The target was small ribosomal subunit protein bS16 from Bdellovibrionales.

Target sequence: MVVIRLARFGKKHLSLYRVTVADQKYAATGRYLEIVGHFNQIPKGKDVGLTLKMDRVNHWIKLGAKPTERVMGLIRKYEKTEQKT

Starting minibinder sequence: SRMSRFIELMREKLEEQGLEHVLEEVLRNEDPRTGGELIQATMMLMVRKGMSVDAIDTFLNVARRVMNIMDAQ

Predicted structure:
């Protein structure tokens, strides 16, 4: 099954993630089909550091890819930010 | 120092990718005390500048390679 999931970057006190499209049988930090975004969860402040290729995300979902709950939350957040003027 | 070595390697490898200017701007305008702080600050700058997902991913790949080099020493 193809999933859209977060893959943690690094192992120290970094709060950085890649948003990946991958076959679920591979480890989260292993093989992937496409990188569709990045997420930096900053412990303090208001700056979230989220970027997504929404055209690619929507493409994979249309083909049956399943976003995780965390990715769904990020997608909703990103779309809200883009609709704001 | 270890931080100076990290910055030197980052500068070299980012220059190969045409991305050294974002690193230099962070170093001029902020005071990152650790490699992690430098990586996070640089990614945030790239997001603020509206740089592409692919450019940010290239930066993170460089950062991973440099961290691996530093950990092997």
């Amino acid at each position: 099954m193809v999933v859209i999931r977060l893959a943690r970057f690094g192992k120290k006190h970094l709060s950085l993630y890649r948003v990946t499209v991958a076959d679920q049988k591979y480890a989260a930090t292993g093989r992937y089909l496409e990188i569709v975004g990045h997420f930096n969860q900053i412990p303090k402040g208001k700056d979230v550091g989220l970027t997504l290729k929404m055209d690619r995300v929507n493409h994979w979902i249309k083909l049956g890819a399943k976003p995780t709950e965390r990715v769904m939350g990020l997608i909703r957040k990103y779309e809200k930010t883009e609709q704001k003027t | 120092s270890r931080m100076s070595r990290f910055i030197e390697l980052m500068r070299e490898k980012l220059e190969e990718q045409g991305l050294e200017h974002v690193l230099e701007e962070v170093l001029r305008n902020e005071d990152p005390r650790t490699g992690g702080e430098l990586i996070q600050a640089t990614m945030m700058l790239m997001v603020r500048k509206g740089m592409s997902v692919d450019a940010i991913d290239t930066f993170l790949n460089v950062a991973r390679r440099v961290m691996n080099i530093m950990d092997a020493q």

All structures and binding outcomes described here were predicted by computation, and none was measured.

## Variant 1: M43F

The change M43F, in the binder's third helix, was predicted to improve binding. Methionine had rested against target H38, F39 and N40, and phenylalanine kept these contacts while also reaching L16 and G49. Its broad, rigid ring probably covered this surface more fully. This variant became the baseline, the best design so far, on which subsequent changes were made and judged.

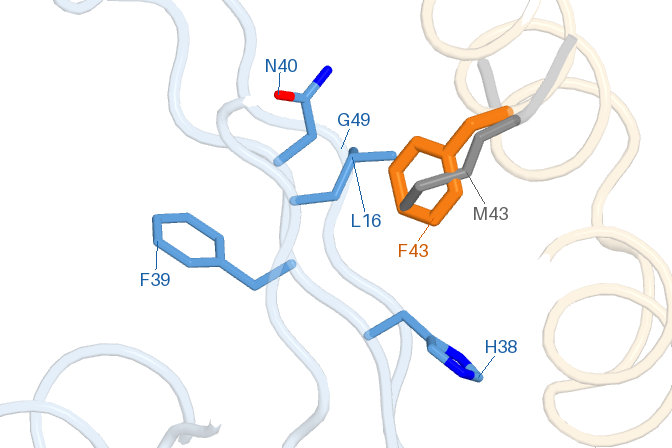
M43F is shown with the old side chain in gray, the new one in orange, and target L16, H38, F39, N40 and G49 in blue. Only one of the repeated predictions is pictured each time, with dashes for its possible hydrogen bonds; the text goes by what most predictions agree on, which may be fewer bonds.

## Variant 2: D71E

D71E, near the end of helix 4, was predicted to be tolerated, with no real gain. Aspartate had no steady partner, whereas the longer glutamate formed a salt bridge with target K11. Exposed charge pairs often add little, because water already solvates both partners well. The baseline kept D71.

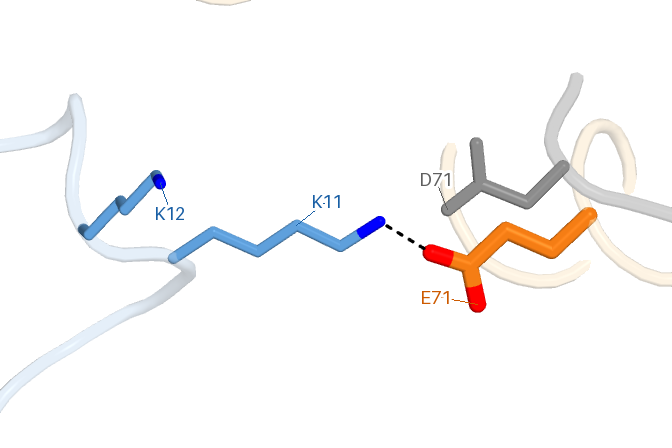
D71E is shown with target K11 and K12.

## Variant 3: Q40M

With Q40M in helix 3, the design ranked about level with the baseline, and the change was not kept. Glutamine had touched target L14 and L16 and hydrogen-bonded to S15. Methionine lay against target L16 and N40 instead, apparently an even trade.

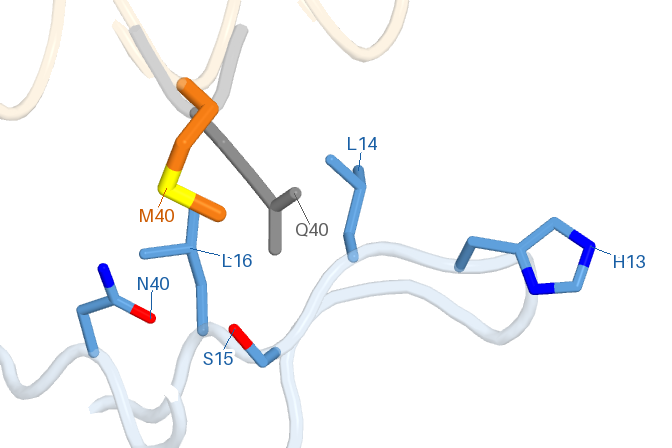
Q40M appears beside target H13, L14, S15, L16 and N40.

## Variant 4: V53L

The calculation strongly disfavored V53L, in helix 4. Valine had nestled against target G37, T51, L52 and K53. Leucine gave up T51 and L52 for V36 and H38, and the salt bridge from binder D54 to target K53 disappeared. Although the change preserved hydrophobicity, the longer side chain seemed to fit poorly, and valine stayed.

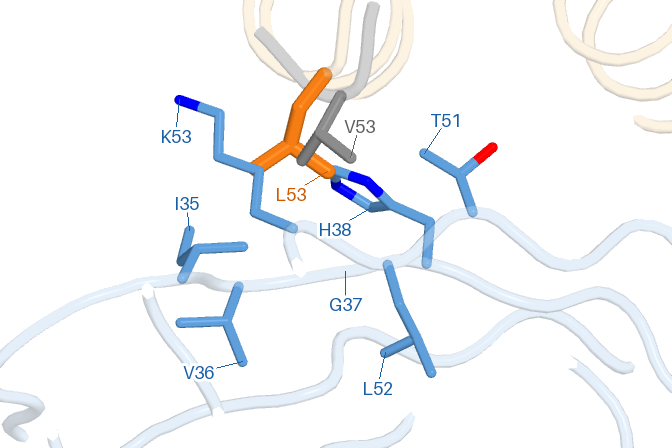
V53L is shown among target I35 to H38 and T51 to K53.

## Variant 5: I56T

I56T, one turn along the same helix, was predicted to be very damaging and was dropped. Isoleucine had packed against target H38, whereas threonine hydrogen-bonded to it. The new bond probably could not repay the loss of nonpolar contact and the cost of taking a hydroxyl out of water.

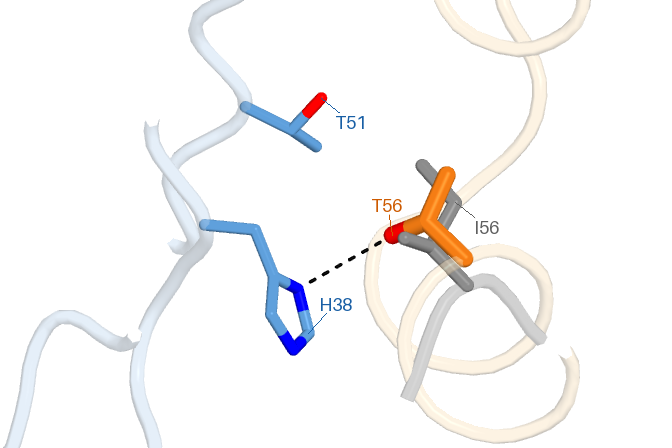
I56T is shown with target H38 and T51.

## Variant 6: Q40S

Q40S left the ranking essentially unchanged, so the baseline stood. The short serine only grazed target L14 and N40, giving up glutamine's packing and its hydrogen bond to target S15. This suggested that glutamine's contacts had contributed little.

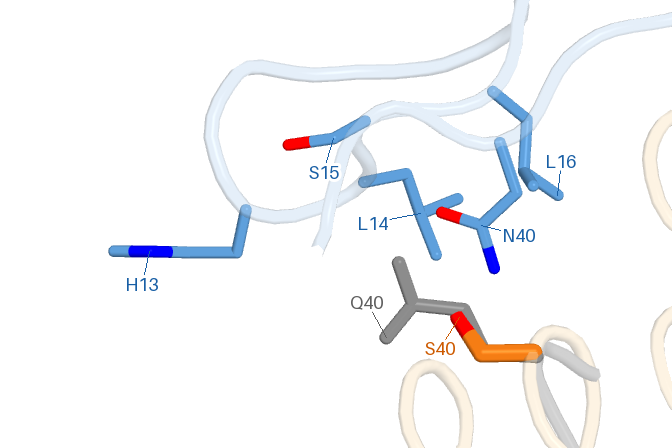
Q40S appears with target H13 to L16 and N40.

## Variant 7: Q40R

Q40R was predicted to be advantageous and entered the baseline. Arginine kept the contact with target L16, left L14 and S15, and hydrogen-bonded to the backbone of H13. Elsewhere, binder R48 gained a salt bridge with target D47. Arginine's long reach and hydrogen-bond donors may have offered a combination that glutamine, methionine and serine lacked.

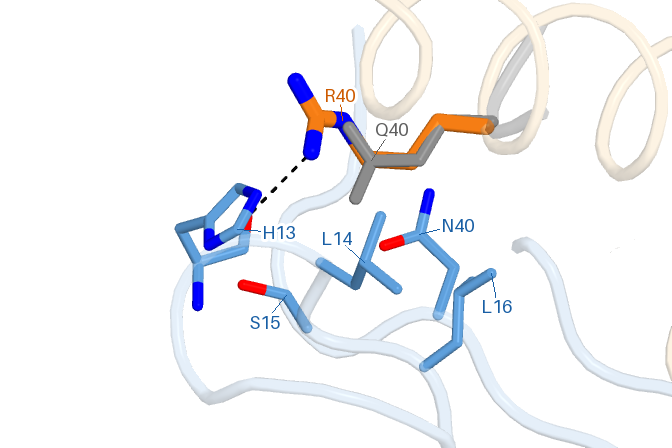
Q40R is shown beside target H13 to L16 and N40.

## Variant 8: I39F and F43M

Combining I39F with the reversion F43M, both in helix 3, ranked far lower, and neither was kept. In the baseline, binder I39 had only brushed target L16, while binder F43 covered the patch around target H38. The variant could not be placed reliably on the target, so its contacts offered no explanation, and the two changes could not be judged separately.

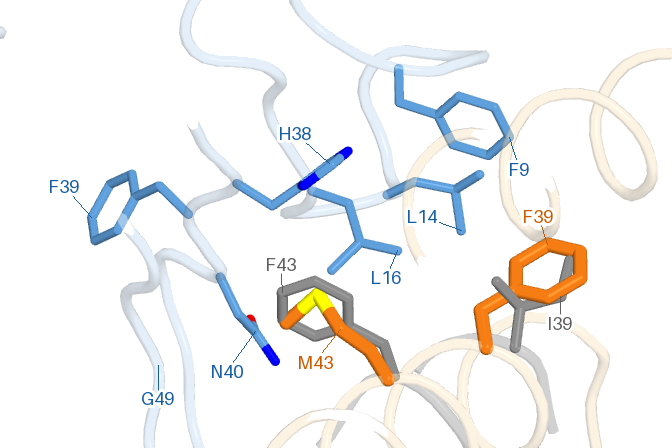
I39F and F43M are shown with target F9, L14, L16, H38 to N40 and G49.

## Variant 9: E15R

The charge reversal E15R, in helix 1, was predicted to be neutral and was not adopted. Neither glutamate nor arginine made lasting contact with the target, consistent with a position outside the interface.

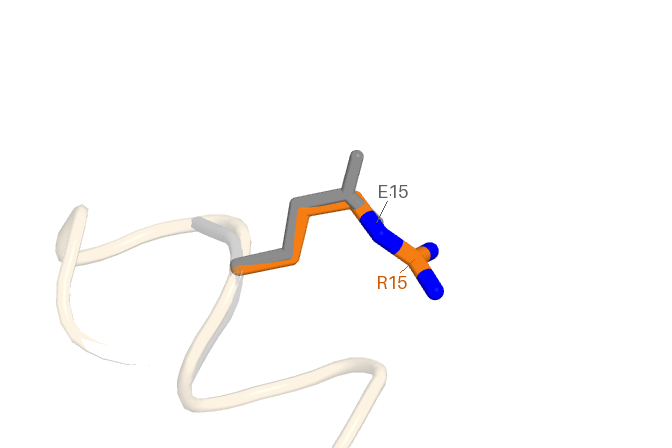
E15R is shown with no target residue near enough to draw.

## Variant 10: L60V

L60V, in helix 4, was predicted to impair binding severely. Leucine had spanned target F9 and H38, but valine reached only F9. The shorter side chain probably left a gap beside the histidine, and the baseline retained leucine.

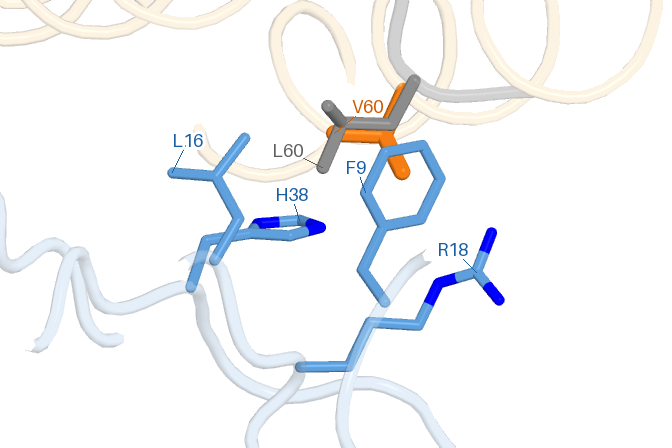
L60V appears with target F9, L16, R18 and H38.

## Variant 11: E15R and R64Q

Together, E15R and R64Q were favored by the calculation, and both were carried forward. Binder position 15 again had no steady partner. In helix 4, R64 had leaned on target F9 while holding its positive charge near target R18. Glutamine kept the F9 contact without that charge. Because E15R alone had been neutral on the same baseline, the gain most likely came from R64Q relieving repulsion.

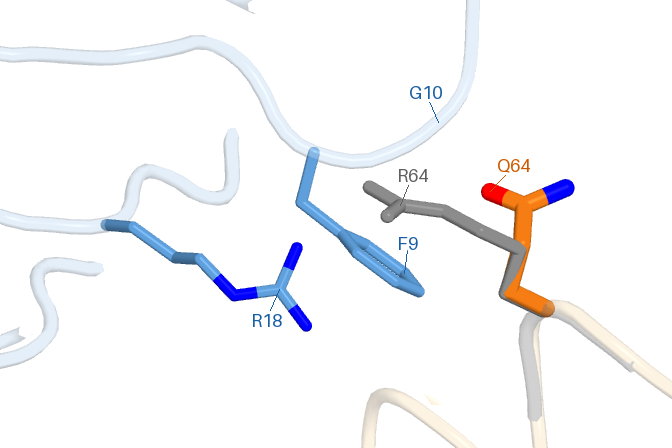
R64Q is shown with target F9, G10 and R18.

## Variant 12: I56D

I56D ranked far below the baseline and was discarded. Isoleucine had supplied a nonpolar surface for target H38, and with aspartate no dependable binding arrangement emerged. The cost of burying a charge was a plausible cause, though there were no reliable contacts to confirm it.

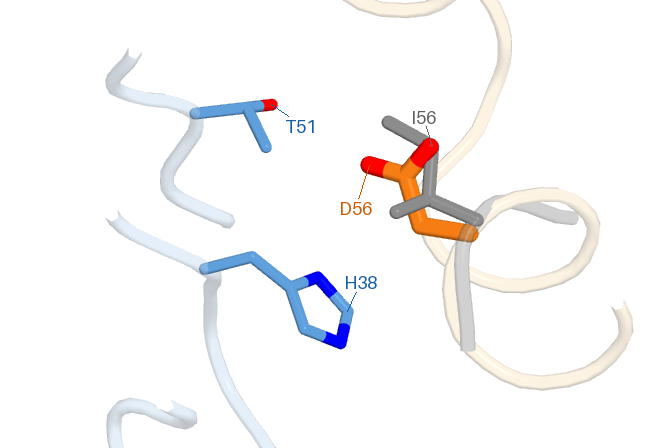
The I56D variant is laid onto the earlier design's pose, beside target H38 and T51.

## Variant 13: M44F

Predicted binding improved with M44F, in helix 3, which joined the baseline. Methionine had contacted target N40, D47 and G49, and phenylalanine added P43 and K44 in the same target loop. Binder E30 also gained a salt bridge with target K44, while binder R40 left target L16 and hydrogen-bonded to N40 and the I42 backbone. The ring may have given the loop a broader surface to settle against.

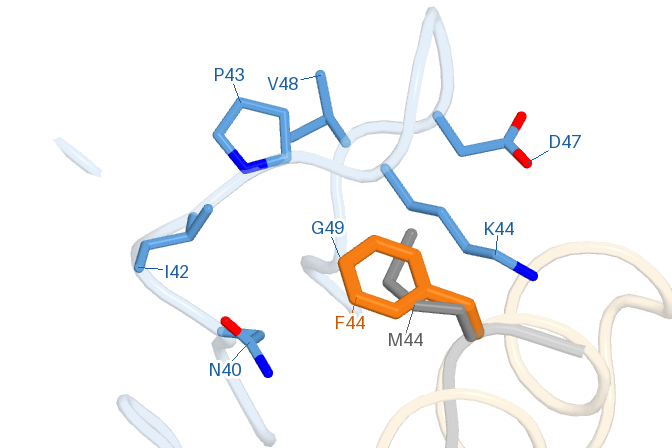
M44F is shown with target N40, I42 to K44 and D47 to G49.

## Variant 14: F43M

On its own, F43M was predicted to be highly damaging, so phenylalanine remained. Methionine held only target H38, losing L16, F39, N40 and G49, and binder V53 slipped away from target V36 and T51. The ring therefore appeared to help seat neighboring parts of the interface too.

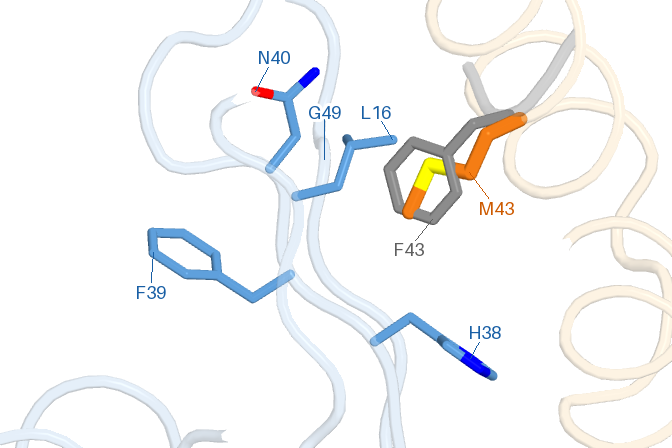
F43M appears with target L16, H38, F39, N40 and G49.

## Variant 15: V53Y

V53Y was heavily disfavored by the calculation and was not kept. Tyrosine hydrogen-bonded to the backbone of target I35 and G37 but, like leucine, lost T51 and L52. Binder I56 also lost target H38, and binder D57 lost its salt bridge with target R18. Both larger residues tried here seemed too bulky for the space that valine occupied.

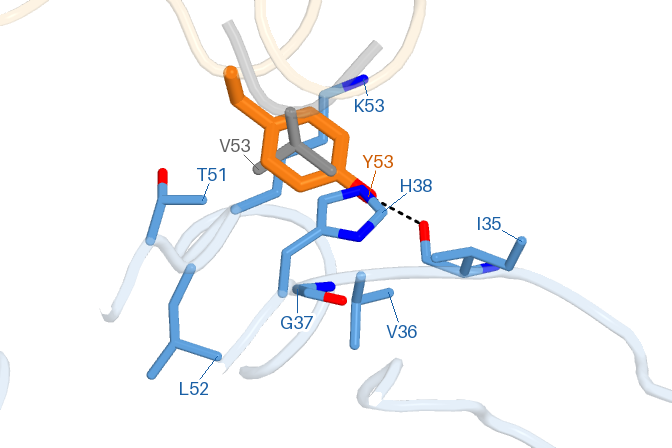
V53Y is shown among target I35 to H38 and T51 to K53.

## Variant 16: F44H

The F44H variant ranked lower, leaving the baseline in place. Histidine touched and hydrogen-bonded to target D47 but gave up phenylalanine's contacts with target N40, P43, K44 and G49. The salt bridge from binder E30 also vanished. A smaller, more polar ring apparently supported this loop less well.

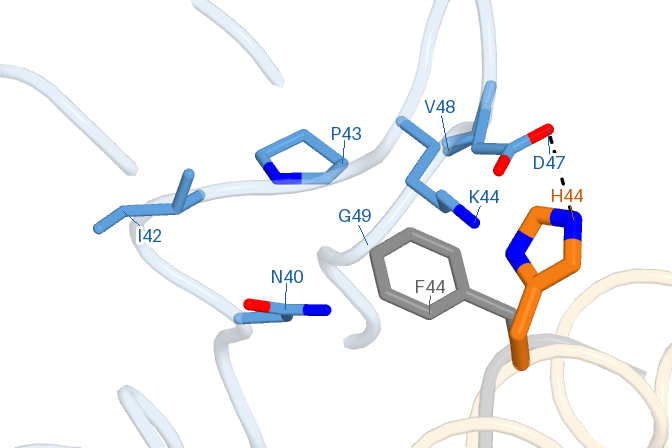
F44H is shown beside target N40, I42 to K44 and D47 to G49.

## Variant 17: I56T

Made on the updated baseline, I56T was again predicted to impair binding greatly and was set aside. Threonine once more exchanged packing on target H38 for a hydrogen bond, and binder E30 and R40 lost links to the target loop at I42 to K44. The same result in two backgrounds strengthened the case for a nonpolar residue here.

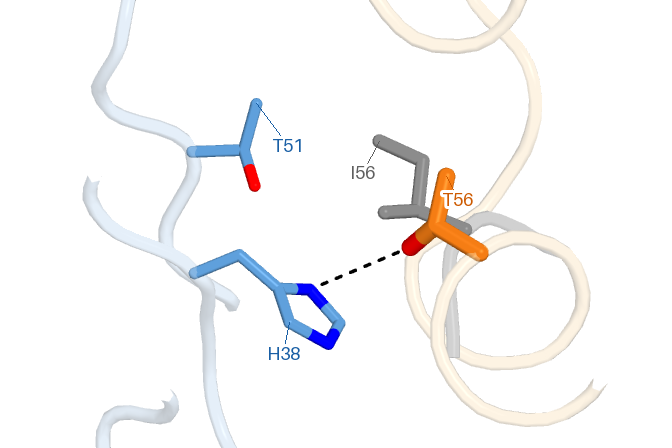
I56T appears next to target H38 and T51.

## Variant 18: A41S and D57N

The pairing of A41S in helix 3 with D57N in helix 4 was predicted to be damaging, and neither was retained. Alanine and serine both merely skimmed target K44. Binder D57 had formed a salt bridge with target R18, touched I35 and H38, and hydrogen-bonded to H38, whereas asparagine made only a hydrogen bond to R18. These losses offered a possible explanation, but neither change was tested alone.

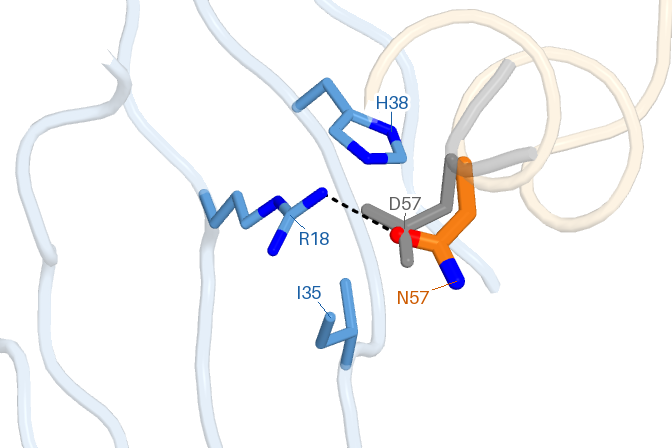
D57N is shown with target R18, I35 and H38.

## The final design

The best design was variant 13, which carried E15R, Q40R, M43F, M44F and R64Q. It ranked far higher than the starting design, and its interface was predicted with confidence.

Final sequence: SRMSRFIELMREKLREQGLEHVLEEVLRNEDPRTGGELIRATFFLMVRKGMSVDAIDTFLNVAQRVMNIMDAQ

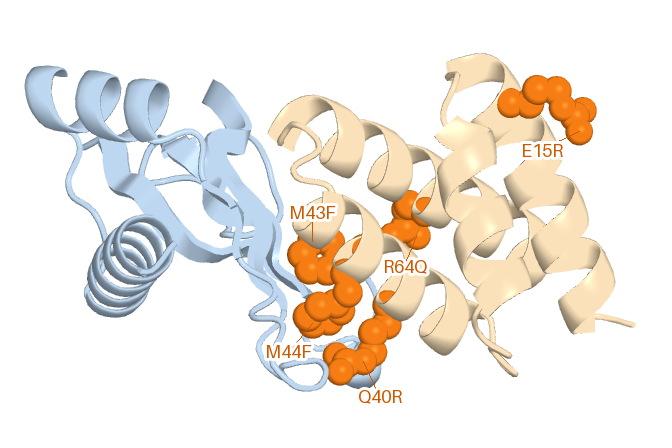
The whole final complex is shown with the target in pale blue, the binder in pale orange, and side chains that differ from the start as orange spheres.

## What the target wants from a binder

The predictions favored a closely fitted nonpolar core on binder helices 3 and 4. Phenylalanine was preferred at binder position 43, over target L16 and H38 to N40, and at position 44, against the target loop from P43 to G49. Helix 4 did best with a compact valine at 53, isoleucine at 56 against target H38, and a leucine at 60 long enough to span target F9 and H38.

Around this core, the calculation favored arginine at binder position 40, within reach of the target backbone, and apparently an uncharged residue at 64, near target R18. The final model also paired binder E30, R48, D54 and D57 with target K44, D47, K53 and R18, respectively, although no variant isolated the value of these salt bridges.

The predictions argued against enlarging binder residue 53, shortening 60, making 56 polar or charged, or replacing the phenylalanines at 43 and 44. At positions 44, 53 and 56, variants that gained a hydrogen bond at the expense of existing packing consistently ranked lower.